# Side-chain chemistry at a nanobody interface with MutT4

This site on Mutator protein MutT4 posed a mixed chemical problem. Aromatic rings and a proline lay among acidic side chains and loop backbone, so a nanobody had to cover nonpolar surface while leaving the polar groups with partners or access to water. Nobody measured binding here: all structures and outcomes were computed predictions.

Target sequence: MIREGEERRVYILGYIEELRKVVGTRPLILVGSAIIILNDNQEVLLQYRSDTYDWGVPGGAMELGETTEETARRELFEETGLNAKIMQFIGVLSGKEVYFQYPNGDEIFNVIHLYQGHHVSGELRLDHEGLQLQYFPVDKLPNLNKTTEKILQKFLYALTE

Starting nanobody: QVQLVESGGGLVQAGGSLRLSCAASGRTFSRYNFGWFRQAPGKERDIVAAIQWDEVNKYYADSVKGRFTISRDNAKNTVYLQMNSLKPEDTAVYYCNAVIPSASPRESIRSWGQGTQVTVSS

The two are predicted to dock like this:
């Protein structure tokens, strides 16, 4: 997809990019999905991002016309090269806990649809926005972005229910 | 939108130390995340260390942990990489990178320096 278009690349601006052109940095409700992938040793897949310079779970914003599961599958594949045959819905994170103001002034309140992927296939590969992909034991996590901290807290809590 | 100039590279014997500097010109230095990357001949550019705009989180590649230290001085608009216990494998061109993240990653403002050569002889 992105690789095929590099010499004839058409930058298809996403929904959020187009909306920011109109509203600037005003607070937005940003709907998206995040994906938990565990390997056989129960280690979680994290991505070190080239923009925020922190570790997080794969994920991103919903595009027009997608379901939240379609967003999860697209983001997982784009960022990690992986596919999951089953996307188990875990829950939603929203509200003040997922507010963030970016250094450029953008303000968001996330609505994050959390999935766990099962029956995973494919080979790990980085996209343009990632610098590393690595599995971590849940008891030896690196420094996470704040949103991923809350995502993993919700996921781990759900396991005890 | 920010110009970056690296300095401090050179030839050093294994076991030695170097301090790289990345001077940033332009506004909003305190809003940038900074990273040091390196590229050895025939290899891809890899992240070495990073420091977030709020200085709370730092990152180091496994190959440099315990030997390299990243820091920033917002008053001098400068980012540093202290490299100790240098090995021949650290030989590369070192690049400074600056990013202002946004809610839309494609809208992030990114800048690269021209690089500084570090050569570690055995």
């Amino acid at each position: 997809m992105i690789r095929e278009g590099e010499e004839r690349r058409v930058y298809i601006l996403g929904y959020i990019e187009e909306l920011r052109k109109v509203v600037g940095t005003r607070p937005l409700i940003l709907v998206g999905s995040a994906i938990i992938i565990l390997n056989d040793n129960q280690e979680v897949l994290l991505q070190y991002r080239s923009d925020t310079y922190d570790w997080g779970v794969p994920g991103g914003a919903m595009e027009l016309g997608e379901t939240t599961e379609e967003t999860a599958r697209r983001e997982l594949f784009e960022e990690t090269g992986l596919n999951a045959k089953i996307m188990q819905f875990i829950g939603v994170l929203s509200g003040k806990e997922v507010y963030f103001q970016y250094p450029n002034g953008d303000e968001i309140f996330n609505v994050i649809h959390l999935y766990q992927g099962h029956h995973v296939s494919g080979e790990l590969r980085l996209d343009h926005e990632g610098l590393q992909l690595q599995y971590f034991p849940v008891d030896k996590l690196p420094n996470l972005n704040k949103t991923t901290e809350k995502i993993l807290q919700k996921f781990l809590y759900a396991l005890t229910e | 939108q920010v110009q970056l100039v690296e300095s401090g590279g050179g030839l050093v014997q294994a076991g030695g130390s170097l301090r790289l500097s990345c001077a940033a010109s332009g506004r909003t230095f305190s809003r940038y995340n900074f990273g040091w990357f390196r590229q050895a001949p025939g290899k891809e550019r890899d992240i070495v260390a990073a420091i977030q705009w709020d200085e709370v989180n730092k990152y180091y590649a496994d190959s440099v942990k315990g030997r390299f230290t990243i820091s920033r001085d917002n008053a001098k608009n400068t980012v540093y990489l202290q490299m100790n216990s240098l090995k021949p494998e650290d030989t590369a061109v070192y690049y400074c990178n600056a990013v202002i993240p946004s809610a839309s990653p494609r809208e992030s403002i990114r800048s690269w320096g021209q690089g500084t050569q570090v050569t570690v002889s055995s």

Residues are numbered sequentially along each chain, without an antibody numbering scheme. Each mutant was made from the running best, initially the starting nanobody.

## Mutant 1: W53F

W53F, in CDR2, left the modelled interaction about as strong as before. The binder's tryptophan had rested against target P103, and phenylalanine did the same, although binder R110 lost a hydrogen bond to target S50. The smaller ring apparently covered the proline adequately. The starting design remained the running best.

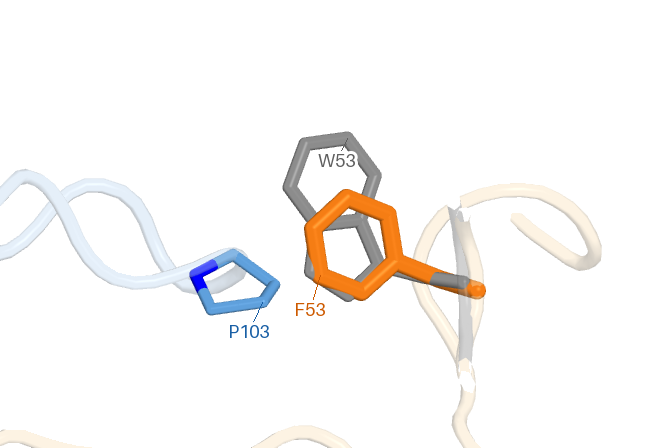
W53F beside target P103, with the old side chain in gray, the new one in orange and the target in blue. Only one of the repeated predictions is pictured each time, with dashes for its possible hydrogen bonds; the text goes by what most predictions agree on, which may be fewer bonds.

## Mutant 2: R106I

With R106I in CDR3, the nanobody was predicted to bind far more weakly. Arginine had lain against target Y11, but the mutant could not be placed reliably, leaving no new contacts to interpret. A short, branched hydrocarbon may have lacked the reach or charge suited to this acidic neighborhood. Arginine stayed.

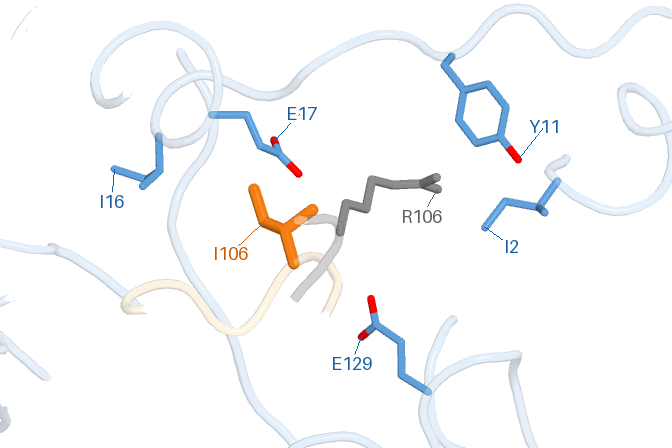
R106I laid onto the earlier design's pose, with target Y11, E17 and E129.

## Mutant 3: Y59R

The CDR2 substitution Y59R was predicted to be very harmful and was dropped. Tyrosine had nestled against target Y48 and W55, whereas the arginine mutant had no dependable binding orientation. Those aromatic strand residues probably suited a flat ring better than a flexible, charged chain.

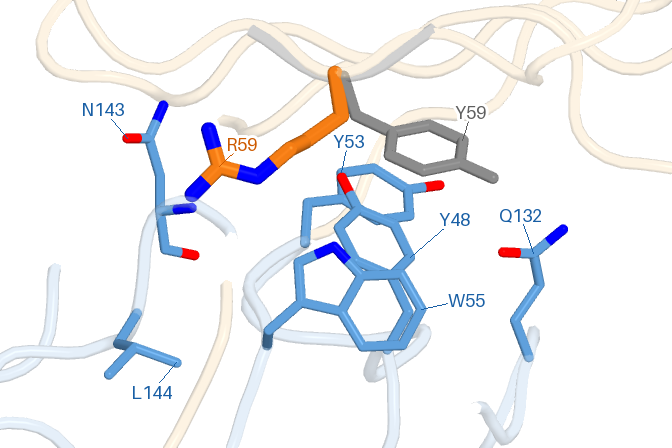
Y59R superimposed on the earlier pose, near target Y48, W55 and Q132.

## Mutant 4: V99R

The modelled interaction got much weaker with V99R in CDR3. Valine had fitted against target D51 and Y53, and with arginine the arrangement of the complex became uncertain. A nearby aspartate can make arginine look attractive, but a salt bridge needs room and suitable geometry, which this spot may not have offered. Valine was retained.

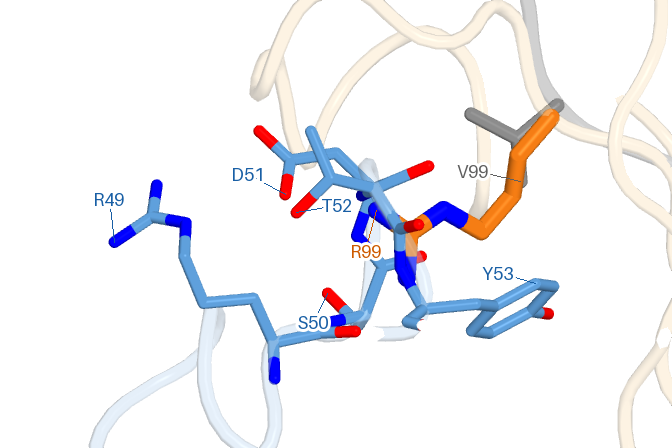
V99R placed on the earlier pose, alongside target D51, T52 and Y53.

## Mutant 5: I100G

Removing a CDR3 side chain through I100G greatly weakened predicted binding. Isoleucine had covered target P103 and N104, while the glycine mutant yielded no trustworthy placement. Glycine offers little nonpolar surface and frees the backbone, either of which could have unsettled the loop. The running best was unchanged.

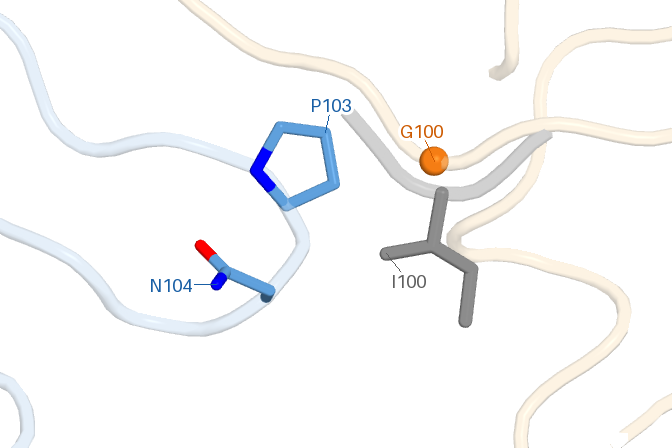
I100G overlaid on the earlier pose, with target P103 and N104.

## Mutant 6: I100L

At the same position, I100L made the modelled interaction stronger and became the running best. Leucine touched target P103 and N104 just as isoleucine had. Next door, binder P101 gained a backbone-to-backbone hydrogen bond with target N104, while framework F37 lost contact with target Y53. Moving the side-chain branch one carbon outward may have let CDR3 settle more comfortably against the target loop.

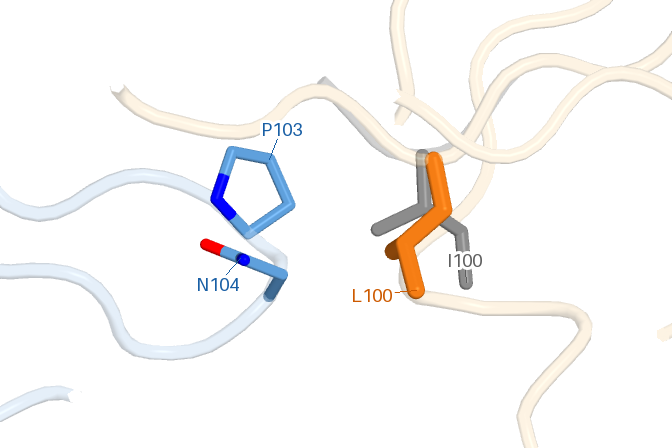
I100L next to target P103 and N104.

## Mutant 7: L100F

The L100F mutant was predicted to bind much more weakly than the running best. Phenylalanine still reached target P103 and N104, but binder P101 lost its contacts with target D51 and T52 and its backbone hydrogen bond to N104. The bulky ring seemingly kept its own contacts by displacing its neighbor. Leucine was carried forward.

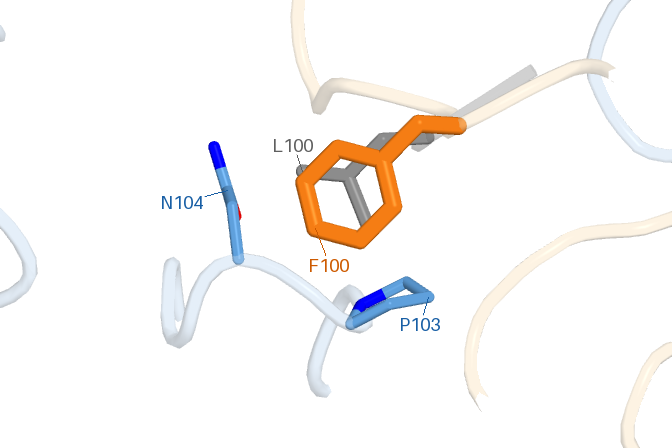
L100F with target P103 and N104.

## Mutant 8: R31K

R31K, in CDR1, was predicted to be harmless but brought no gain. In the running best, arginine donated a hydrogen bond to the backbone of target P103, which lysine only grazed. Binder N57 also lost its hydrogen bond to target N143. These bonds probably contributed little, as is common where water competes. The substitution was not adopted.

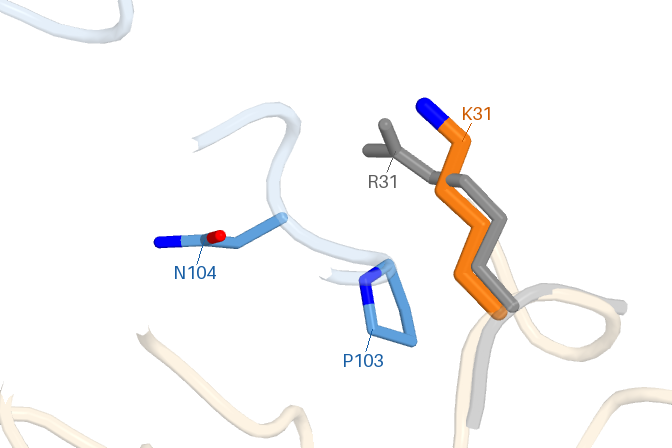
R31K near target P103 and N104.

## Mutant 9: N33S

With N33S in CDR1, the nanobody was predicted to bind more tightly. Asparagine had hydrogen-bonded to the backbone of target D51 and T52 and leaned on target Y53. Serine kept only the Y53 contact. Framework F37 and I47 gained contacts with that tyrosine, binder P105 replaced P101 against target D51, and binder N57 lost its bond to target N143.

The smaller residue may have allowed a closer fit around target Y53 that outweighed the lost hydrogen bonds. N33S joined I100L in the running best.

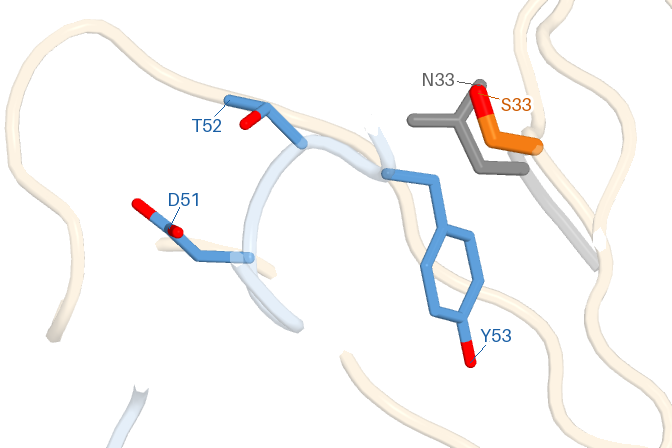
N33S beside target D51, T52 and Y53.

## Mutant 10: P105Y

P105Y, in CDR3, weakened the modelled interaction and was set aside. Proline had touched target D51. Tyrosine kept that contact, reached target H128 and E129, and hydrogen-bonded to the H128 backbone. The added contacts did not explain the decline, though losing proline's restraint on the loop might.

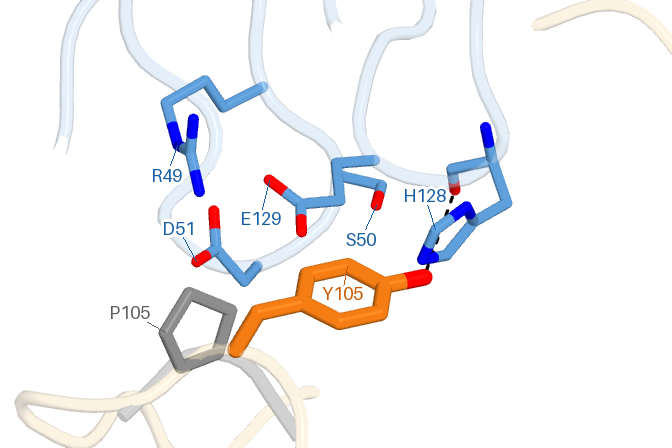
P105Y among target D51, H128 and E129.

## Mutant 11: R31K

Tried on the updated running best, R31K again made no appreciable difference to predicted binding. Arginine now rested against target P103, lysine scarcely reached it, and binder A50 lost contact with target Y48. A similar result in both backgrounds suggested that this position was peripheral. Arginine remained.

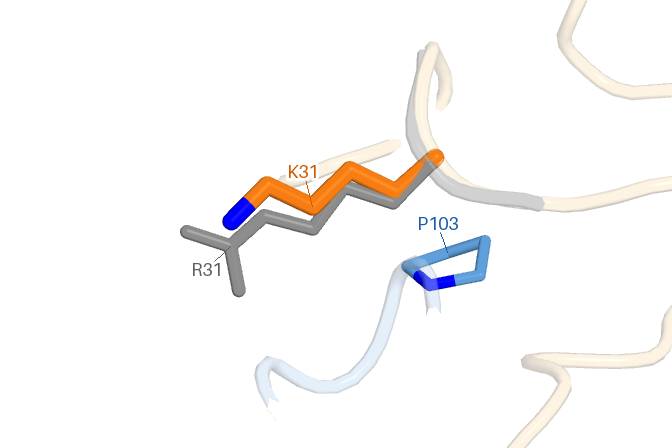
R31K alongside target P103.

## Mutant 12: S33L

Enlarging binder position 33 with S33L was predicted to be harmful. Leucine touched target T52 in addition to serine's partner, Y53. Binder Q52 lost its packing against target Y53 and its hydrogen bond to target D54, bonding to the Y53 backbone instead, and binder A50 parted from target Y48.

Binder N57 gained contact with target N143, and binder Y59 a hydrogen bond to target Q132, apparently without compensating. Leucine may have crowded the adjacent CDR2 into a poorer fit. Serine was kept.

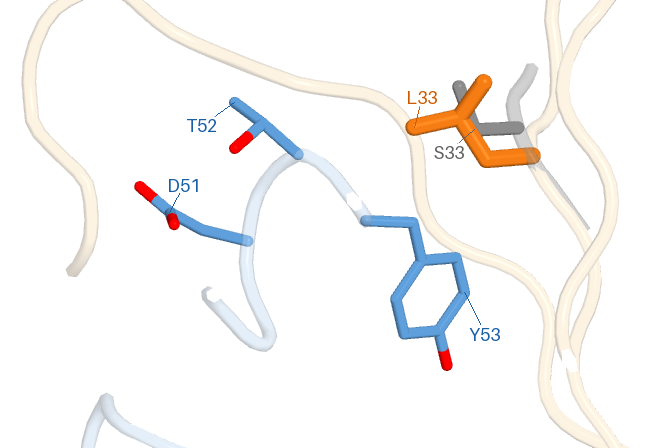
S33L with target D51, T52 and Y53.

## Mutant 13: A103K

Predicted binding fell sharply with A103K in CDR3. Alanine had tucked against target Y102 and D106, with its backbone hydrogen-bonded to D106. No reliable complex emerged for lysine. The space was probably too tight for a long side chain, even one complementary in charge to the aspartate. Alanine stayed.

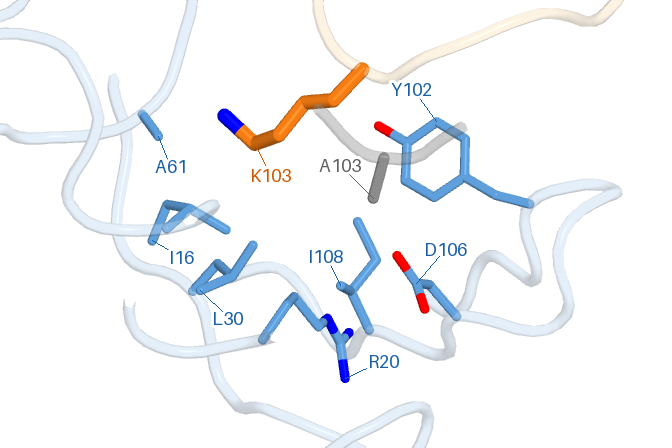
A103K laid onto the earlier pose, with target R20, Y102, D106 and I108.

## Mutant 14: P101S

The CDR3 substitution P101S was predicted to be helpful and entered the running best. Serine preserved proline's contact with target P103 and its backbone bond with target N104, while trading contact with target T52 for a hydrogen bond to the D51 backbone. Elsewhere, target E17 lost its hydrogen bond from binder S104 and its packing with binder R106, and binder A50 lost touch with target Y48. Satisfying a backbone group, which proline's ring could not do, plausibly outweighed those losses.

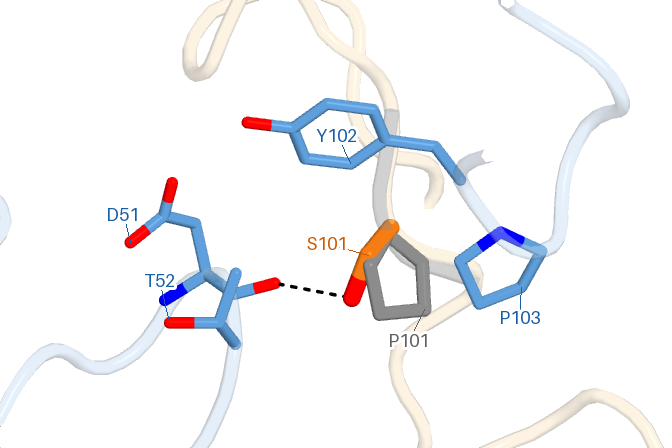
P101S near target D51, T52, Y102 and P103.

## Mutant 15: S33N

Restoring the original CDR1 residue with S33N made the modelled interaction much weaker. Asparagine kept serine's contact with target Y53 and recovered its hydrogen bonds to the D51 and T52 backbone. Binder A50 regained target Y48, and binder S104 its bond to target E17. However, binder I47, W53 and P105 lost their contacts with target Y53, F100 and D51, respectively.

As before, asparagine's hydrogen bonds seemed to come at the expense of the surrounding fit. The reversion was discarded.

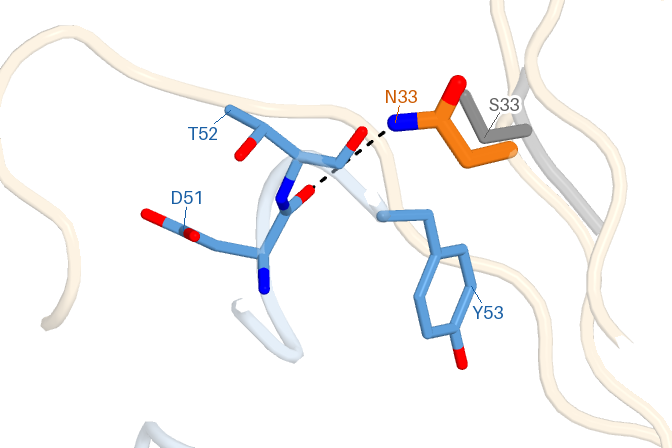
S33N next to target D51, T52 and Y53.

## The resulting design

The overall best carried N33S, I100L and P101S. Its interface was modelled with confidence, and it was predicted to bind far more tightly than the starting nanobody.

Final sequence: QVQLVESGGGLVQAGGSLRLSCAASGRTFSRYSFGWFRQAPGKERDIVAAIQWDEVNKYYADSVKGRFTISRDNAKNTVYLQMNSLKPEDTAVYYCNAVLSSASPRESIRSWGQGTQVTVSS

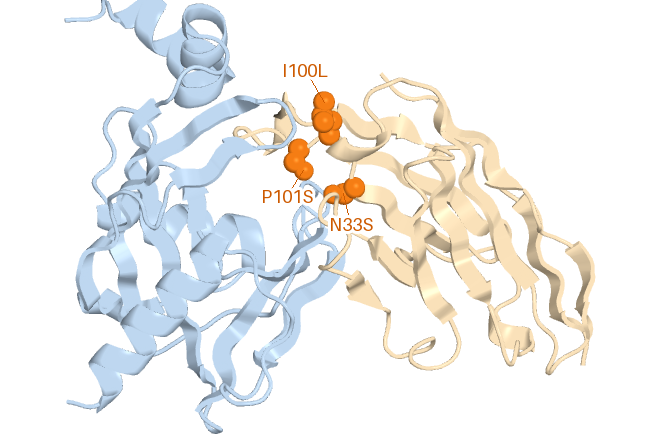
The whole final complex, with the target in pale blue, the binder in pale orange and the side chains that differ from the start as orange spheres.

## What MutT4 wants from a binder

The predictions favored a close fit around target Y53, which was surrounded by binder S33, F37, I47, A50, Q52 and V99 and hydrogen-bonded to binder N97. Within that group, only positions 33 and 99 were varied: small, polar serine beat asparagine and leucine at 33, and compact valine beat arginine at 99. Nearby, target Y48 and W55 were better served by tyrosine than by arginine at binder position 59.

Along the target segment from Y102 to D106, the preferred binder residues were leucine at 100, a hydrogen-bonding serine at 101 and a small alanine at 103. The predictions also favored keeping binder P105 and R106, the latter forming a salt bridge with target E17 in the final model. Binder positions 31 and 53 tolerated conservative substitutions without benefit.

The changes to avoid, according to these models, were long, positively charged side chains at binder positions 59, 99 and 103, glycine or phenylalanine at 100, and isoleucine at 106. Extra contacts alone were a poor guide to predicted binding, so each substitution was best judged together with its effects on the neighboring residues.